Q: The target is the alpha subunit of a bacterial protocatechuate 3,4-dioxygenase, and the binder is a 72-residue minibinder.

Target sequence: MTQASLLPHPSALLDAKRLELIKGYRVHEMRTPARPVKVITPSQTIGPFFSPQIIRPGDDDLACLAPGAARAQGTPIVMTGRVTDEDGRPVRKALIEVWQANKWGKYDHPDDITDAPLDPNFKGWGRMLTDTDGRYRLRSIKPGPYPNPGYDNWMRPPHIHYSIFAAGLMQRLITQVYFPGEPLNDIDPILNGIEDLEARASLIAVPQPAERNGALAFEFDIVLRGKAETPFFVDA

Starting design: GMTRAEKEARLEELLAEMKLINKGIREVMNEQKEAIKLGDEYAEGYRKLAKLLNNVLEGLMDEWYEIKRQLQ

Computed backbone of the complex, before any changes:
């Protein structure tokens, strides 16, 4: 007897309702284009070790490998916001690190086994320091308009991961920003696991007037402590 | 044409259907990860099923977006 004989048949993972939905939507097939992006491994754009003390030009732009390089496919976005403490004071020199999937929902990570292409022009991470007003700005593309099963093994709404380091905290704080108007927001177990509805809503970016270059613009503010504290996640 | 109330009811139904399909994708992907440990050939059925479920989810989302557009 092989270990493979213990695997459930794929059809055993479906109940009658899922089968009905499959039959009803099968004819729509392949609206997710398998766009062949040349399979070229990005060479050294993300090193094996992330050093928060070295901020370089272009580190705040997730949509290209370096300043002036070709840009990733997808809807251009700008995310801005302010990091504040419990008293509403700006938190200066907070290190913000971000990462996200590409337009097709694919992470450049060995554990992402989805059947979706990588984009060789998509860096997918960024880092920046807040200014004297506690503000930050990043440029990217909107993660996939239709989610693919990603690193977390289920279809997530579009989102960007945030890590915030601030000297007074002595530990990094982890959260995620979500986008307004996305149907998967309403069913996401991570977002909907936040019982406080105002805190839950605080993770949804606020639309802003588009940039002059046509990029969609959003505001995401981060409150490090207090009653208005941004929801932060702990690892399992 | 659907009335406004019927459209709002369909949106709720679509969210429930998306939740059901999304949970199914998670279950299939978990089995796919286990099958890959035994060899890629054991994962093929799960990979195909996850792709089919993803296509269903995209169709549900397309319908949801269309109804939201109609309600604006």
């Amino acid at each position: 007897m092989t270990q493979a004989s213990l695997l459930p048949h794929p059809s055993a993972l479906l109940d009658a309702k899922r089968l009905e939905l499959i039959k009803g939507y099968r004819v729509h097939e392949m609206r997710t284009p398998a766009r062949p992006v040349k399979v070229i491994t990005p060479s050294q754009t993300i090193g094996p070790f992330f050093s928060p003390q070295i901020i370089r030009p272009g580190d705040d732009d997730l949509a290209c490998l370096a300043p002036g390089a070709a840009r990733a496919q997808g809807t251009p976005i700008v995310m801005t916001g302010r990091v504040t403490d419990e008293d509403g004071r700006p938190v200066r020199k907070a290190l913000i690190e971000v990462w996200q999937a590409n337009k097709w929902g694919k992470y450049d990570h060995p554990d992402d086994i989805t059947d979706a292409p990588l984009d060789p022009n998509f860096k997918g991470w960024g880092r920046m320091l807040t200014d004297t007003d506690g503000r930050y700005r990043l440029r990217s593309i909107k993660p996939g308009p239709y989610p693919n099963p990603g690193y977390d093994n289920w279809m997530r709404p579009p989102h960007i991961h945030y890590s915030i380091f601030a000297a007074g905290l002595m530990q990094r704080l982890i959260t995620q920003v979500y986008f307004p108007g996305e149907p998967l927001n309403d069913i996401d177990p991570i977002l909907n696991g936040i019982e406080d509805l105002e805190a839950r809503a605080s993770l949804i970016a606020v639309p802003q007037p588009a940039e002059r270059n046509g990029a969609l613009a959003f505001e995401f503010d981060i409150v490090l402590r207090g009653k208005a504290e941004t929801p932060f996640f702990v690892d399992a | 044409g659907m009335t406004r109330a019927e459209k709002e009811a369909r949106l709720e139904e679509l969210l429930a259907e998306m939740k059901l399909i999304n949970k199914g994708i998670r279950e299939v992907m978990n089995e796919q990860k286990e099958a890959i440990k035994l060899g890629d050939e054991y994962a093929e059925g799960y990979r195909k099923l996850a792709k089919l479920l993803n296509n269903v989810l995209e169709g549900l989302m397309d319908e949801w977006y269309e109804i939201k557009r109609q309600l604006q």

How does the starting design sit on the target?

A: Every structure and outcome here is computed, and none is backed by experiment. The binder lays two helices across the target. Its Tyr46, Leu49, Leu53 and Val56 cover a largely hydrophobic stretch between target Leu7 and Tyr25. Its Asn22, Arg26 and Asn30 meet target Asn153 to Met155, while its Leu15, Met61, Trp64 and Tyr65 gather around target Pro183 and Leu184. This design is the current lead.

Q: What does M18Q+Y46F+L53Y do?

A: It is predicted to destabilize the complex and is set aside. In the lead, binder Met18 rests on target Pro183, and binder Leu53 on target Ile22. Binder Tyr46 lies against target Leu7, Pro10 and Leu13 and hydrogen-bonds to the Pro8 backbone. Phenylalanine lacks the hydroxyl for that bond, but the variant cannot be placed reliably, and none of the three substitutions can be blamed alone.

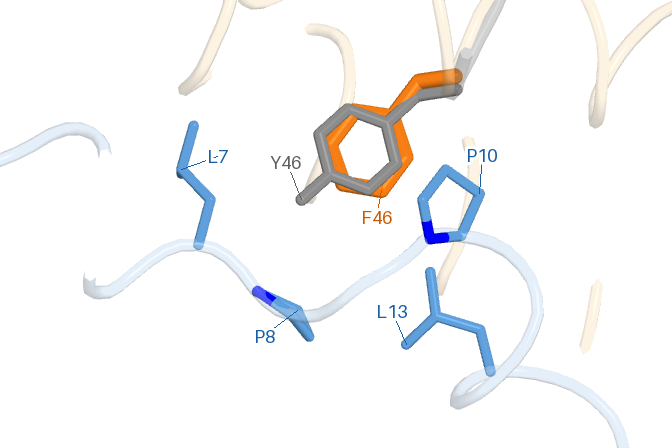
Y46F laid onto the earlier design's pose near target Leu7, Pro8, Pro10 and Leu13, with the old side chain gray, the new one orange and target residues blue. Here and below, any dashes link polar atoms that lie close in one sampled model; the description keeps to bonds found in a majority of the models.

Q: How about L15A?

A: The calculation disfavors it. Binder Leu15, on the first helix, touches target Pro183, Asp186 and Ile187. No dependable pose emerges for the variant, though a lone methyl group is probably too short to cover that patch.

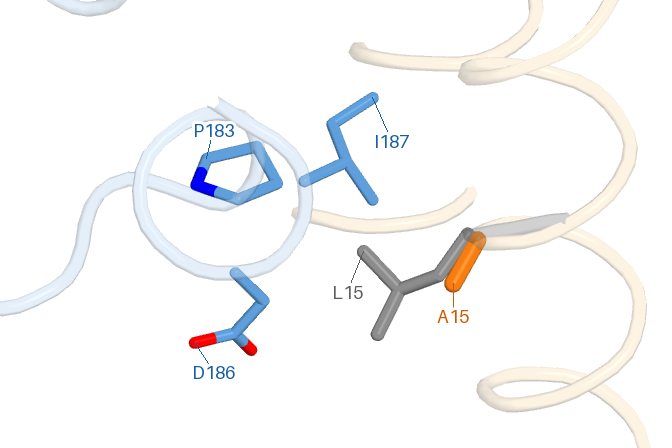
L15A laid onto the earlier design's pose, with target Pro183, Asp186 and Ile187.

Q: And R47K, on the second helix?

A: Predicted stability is about the same, so the lead stays. Neither side chain holds a steady target contact. The pose shifts, with binder Leu52 gaining contact with target Arg18 as binder Glu27 loses its salt bridge to it, and such exchanges may balance out.

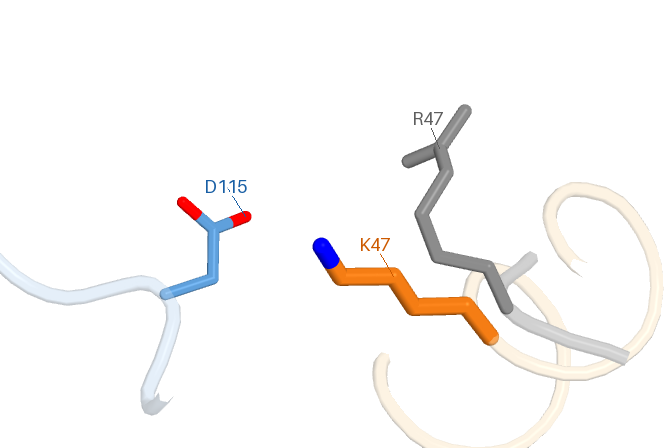
R47K beside target Asp115.

Q: What happens with E31H?

A: It is predicted to stabilize the complex greatly and becomes the current lead. Binder Glu31, on the first helix, has no lasting partner, whereas histidine settles against target Pro8 and Leu13. A mostly neutral ring plausibly suits these nonpolar residues better than a carboxylate, which is costly to take out of water. Nearby, binder Glu27 trades its salt bridge with target Arg18 for contact with Leu13.

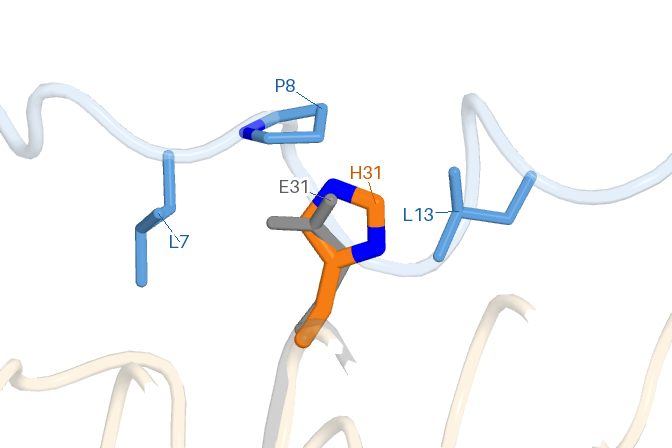
E31H with target Leu7, Pro8 and Leu13.

Q: With His31 in place, how does N30S+E34A+L52K fare?

A: This variant is strongly disfavored. Binder Asn30 hydrogen-bonds to target Asp152 and Asn153, while the shorter serine only grazes Asn153. Binder Ala34 keeps little of the glutamate's contact with target Leu7, and Lys52 gives up the leucine's hold on target Ile22. All three sites lose contact together, so their shares of the cost are unknown.

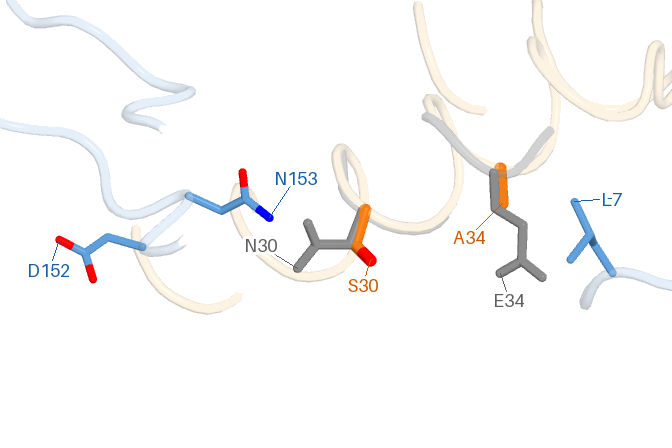
N30S+E34A with target Leu7, Asp152 and Asn153.

Q: What about N22M?

A: A large destabilization is predicted. Binder Asn22, midway along the first helix, sits against target Trp154 and Met155 and hydrogen-bonds to the Met155 backbone. Methionine reaches farther, to target Leu184 and Ile187, but loses that bond, and binder Lys19 leaves target Ile187. The extra hydrophobic contact seems a poor exchange for a compact polar fit.

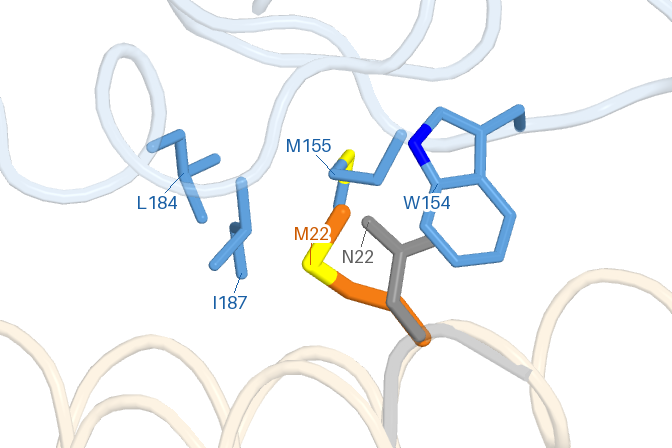
N22M with target Trp154, Met155, Leu184 and Ile187.

Q: How does W64F compare with the lead?

A: The calculation disfavors it heavily. Binder Trp64, late in the second helix, spans target Gly181 and Pro183, while phenylalanine touches only Pro183. The smaller ring probably covers too little of this surface.

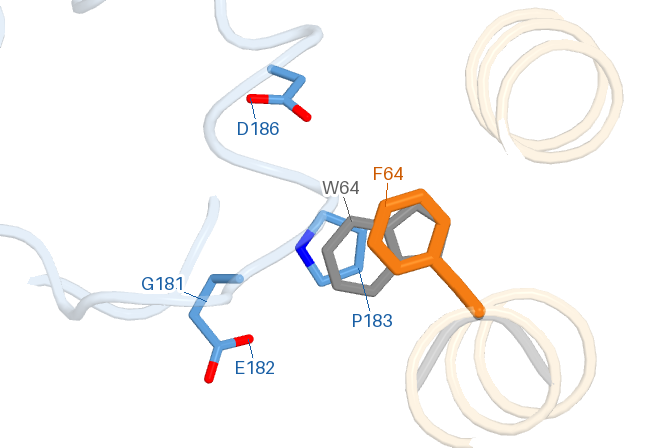
W64F with target Gly181, Glu182, Pro183 and Asp186.

Q: Back at binder position 22, what does N22W do?

A: It is predicted to destabilize the complex sharply. Tryptophan still hydrogen-bonds to the target Met155 backbone and reaches Ile187 and Pro189, but contact with Trp154 disappears, as does the bond from binder Arg10 to target Tyr25. The backbone bond alone is evidently insufficient. Taken with methionine, this suggests that the site accommodates larger side chains poorly.

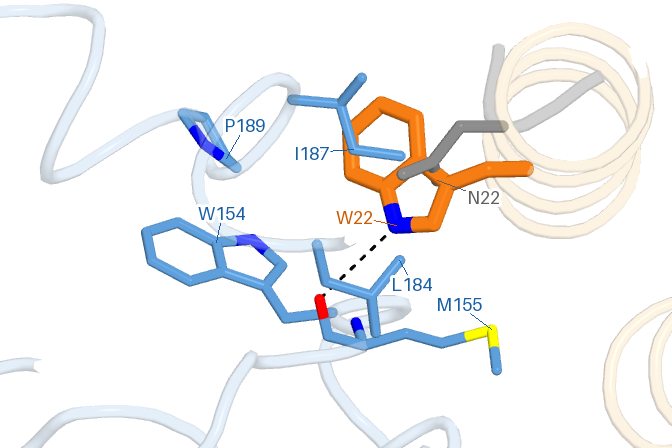
N22W with target Trp154, Met155, Leu184, Ile187 and Pro189.

Q: And W64Y?

A: It is strongly disfavored, so the binder keeps Trp64. Like phenylalanine, tyrosine retains target Pro183 and loses Gly181, and its hydroxyl finds no bond to the target. The breadth of tryptophan's double ring appears to matter more than aromatic character alone.

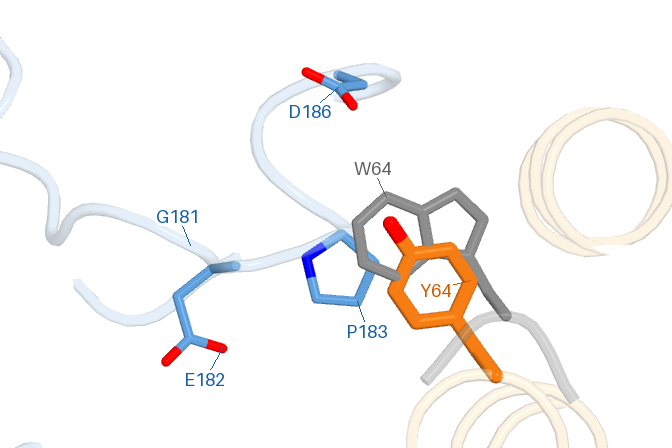
W64Y with target Gly181, Glu182, Pro183 and Asp186.

Q: What is the outcome for M61W?

A: The predicted complex is much less stable. Binder Met61, on the second helix, fits among target Pro145, Pro183 and Leu184. A rigid indole may not fit where flexible methionine does, although the variant's placement is too uncertain to show this.

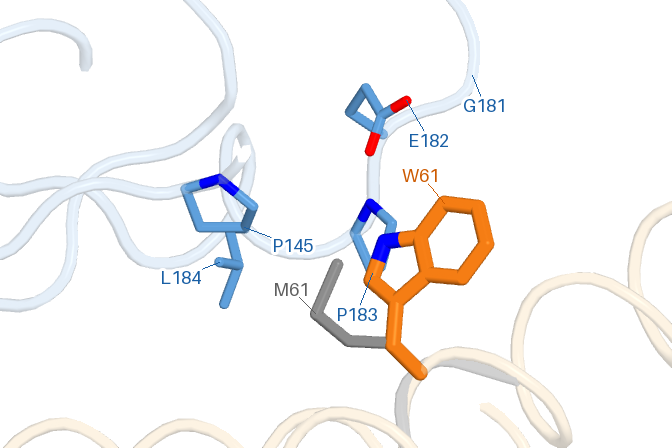
M61W laid onto the earlier design's pose, with target Pro145, Gly181, Glu182, Pro183 and Leu184.

Q: What does R26Q bring?

A: The calculation favors it, and it joins His31 in the current lead. Binder Arg26, on the first helix, lies along target Asp152, Asn153 and Trp154 without forming a salt bridge. Glutamine stays against Asp152 and Asn153 and adds a hydrogen bond to the Asp152 backbone. The shorter, neutral amide seems better placed to pair with this target loop.

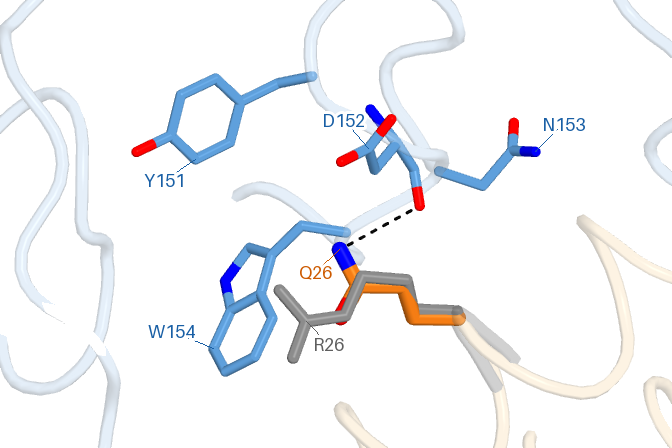
R26Q with target Tyr151, Asp152, Asn153 and Trp154.

Q: How about I36L?

A: It leaves predicted stability essentially unchanged and is not carried forward. Either isomer, near the end of the binder's first helix, touches target Ile113. Contacts with the target's N-terminal segment rearrange without any evident net benefit.

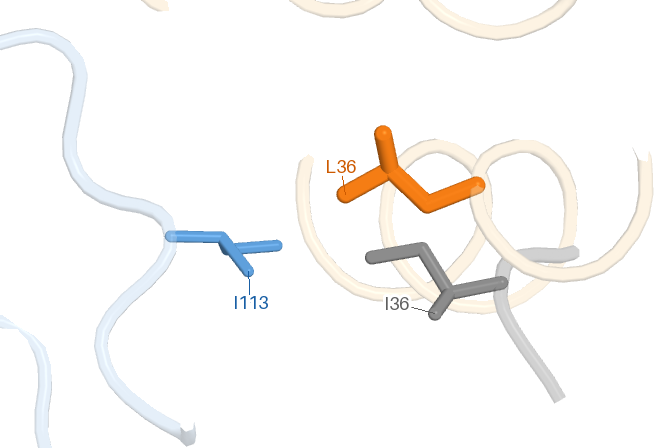
I36L beside target Ile113.

Q: What happens with M29I+A35T+L60A?

A: Together they are predicted to destabilize the complex greatly. The local contacts do not explain why: binder position 29 still meets target Ile113, Pro147 and Asn153, position 35 still only brushes target Leu7, and position 60 has no steady partner before or after. The pose does shift, and binder Glu17 and Leu20 lose target Leu21 and Arg18, respectively, but that cannot be traced to one substitution.

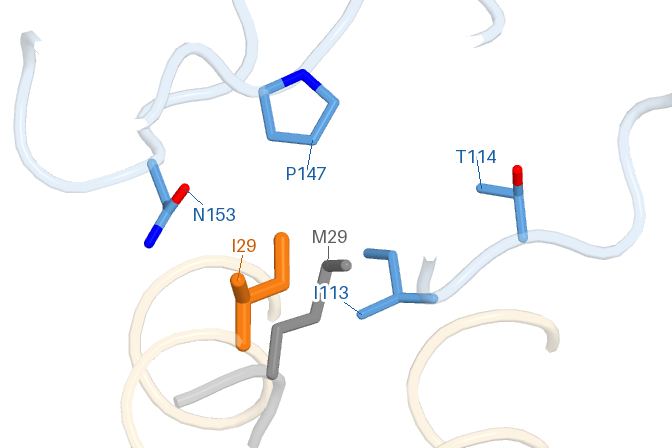
M29I with target Ile113, Thr114, Pro147 and Asn153.

Q: And A16S?

A: The calculation is indifferent, and the lead keeps alanine. Neither residue at this first-helix position engages the target consistently. A hydrogen bond appears between binder Asn55 and the target His28 backbone, with no clear effect on the outcome.

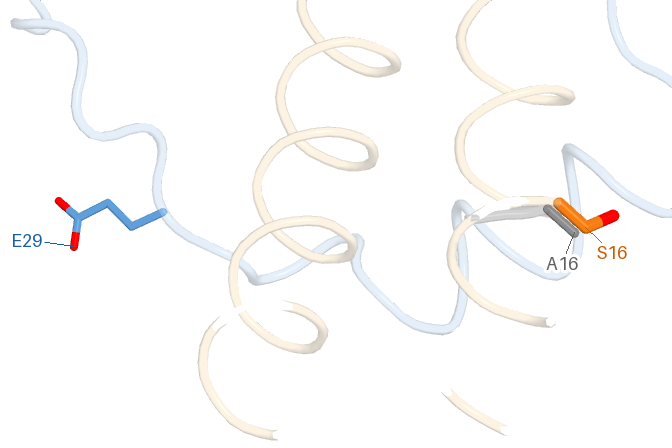
A16S with target Glu29.

Q: How does K19S+G24W+W64R fare?

A: It is disfavored by a wide margin. Binder Ser19 keeps little of the lysine's contact with target Ile187. Binder Trp24 adds bulk against target Leu14, Asp15, Arg18 and Leu19 and bonds to the Leu13 backbone. Binder Arg64 forms a salt bridge with target Asp186 but loses Gly181. The pose moves, and binder Leu15 leaves target Pro183 and Ile187. The new contacts apparently fail to repay the disturbed fit, though no single cause is isolated.

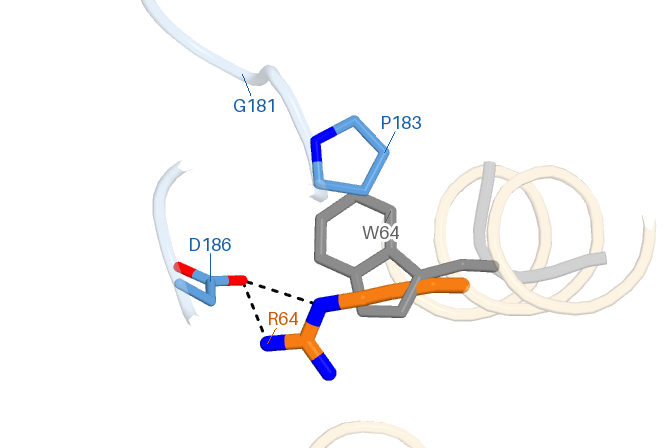
W64R with target Gly181, Pro183 and Asp186.

Q: What about A43R?

A: This substitution is predicted to destabilize the complex. Binder position 43, early in the second helix, makes no steady target contact with either side chain, so the effect is probably indirect. Binder His31 slips from target Pro8 and Leu13 toward Leu7, and binder Val28 also loses Leu13, which may account for the cost.

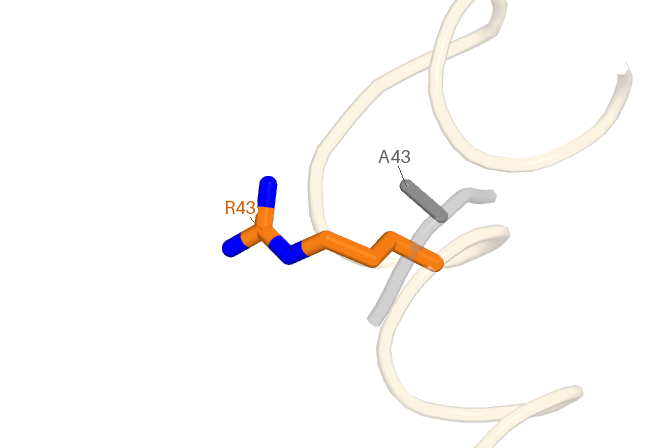
A43R, with no target residue close enough to be drawn.

Q: What does N22M do now that the lead carries Gln26?

A: Again the calculation strongly disfavors it. Methionine reaches target Leu184 and Ile187 and forfeits the Met155 backbone bond, as before. Binder Met61 also loses target Leu184, and binder Asn30 its bond to the target Asp152 backbone. The preference for asparagine holds in both backgrounds.

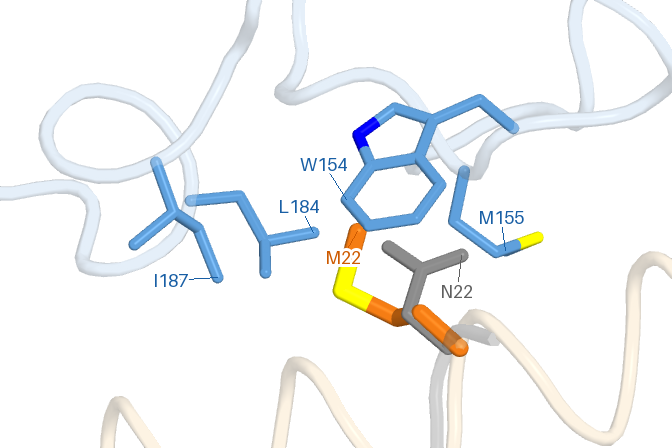
N22M with target Trp154, Met155, Leu184 and Ile187.

Q: And K23E+E27V+N54R?

A: The combination is predicted to stabilize the complex and becomes the current lead. Binder Lys23 lies against target Trp154, whereas glutamate forms a salt bridge with target Arg18. Binder Glu27 hardly reaches that arginine, while valine finds a hydrophobic partner in target Leu13. On the second helix, binder Asn54 only skims target Met155, but the longer arginine rests on Met155 and Asp115 and hydrogen-bonds to the Asp115 backbone. Each change looks chemically suitable, yet the credit belongs to the set.

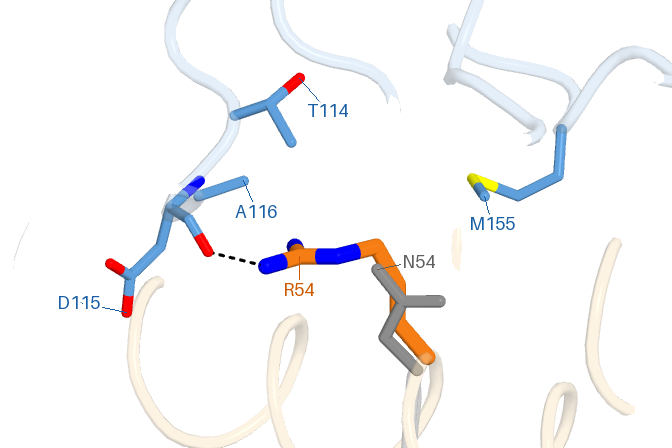
N54R with target Thr114, Asp115, Ala116 and Met155.

Q: Which design stands highest overall?

A: The one carrying K23E+R26Q+E27V+E31H+N54R. The calculation favors it far above the starting design and models its interface with confidence.

Final design: GMTRAEKEARLEELLAEMKLINEGIQVVMNHQKEAIKLGDEYAEGYRKLAKLLRNVLEGLMDEWYEIKRQLQ

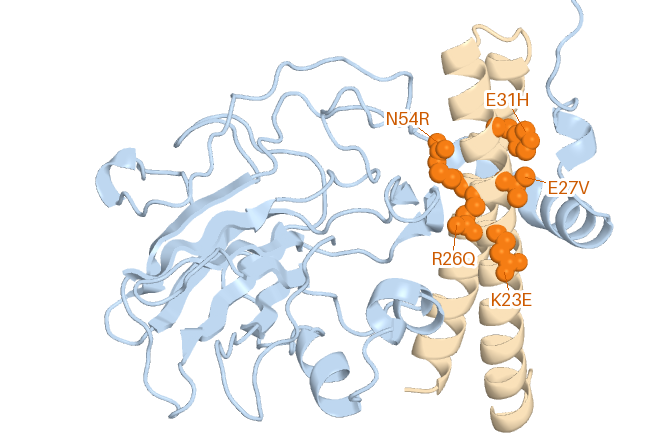
The whole final complex, with the target pale blue, the binder pale orange and the side chains that differ from the start as orange spheres.

Q: What does this target want from a binder?

A: The predictions favor nonpolar or ring-shaped side chains along the target's N-terminal stretch. Binder His31 against target Pro8 and Leu13 is the clearest single gain, with binder Val27, Val28 and Tyr46 sharing that patch. Along target Asp152 to Met155, they favor compact amides that form hydrogen bonds: binder Asn22, Gln26 and, less certainly, Asn30. Around target Pro183, they favor the binder's aliphatic Leu15, flexible Met61 and broad Trp64. Binder Glu23 and Arg54, facing oppositely charged target Arg18 and Asp115, are supported only as a set with Val27.

The predictions argue against bulky replacements at binder positions 22 and 61, smaller side chains at 15 and 64, and arginine at 43, even though it has no steady target contact. Conservative substitutions at binder positions 16, 36 and 47 make little computed difference. Extra contacts are no guarantee of a more stable predicted complex, so each is best weighed against the contacts it displaces.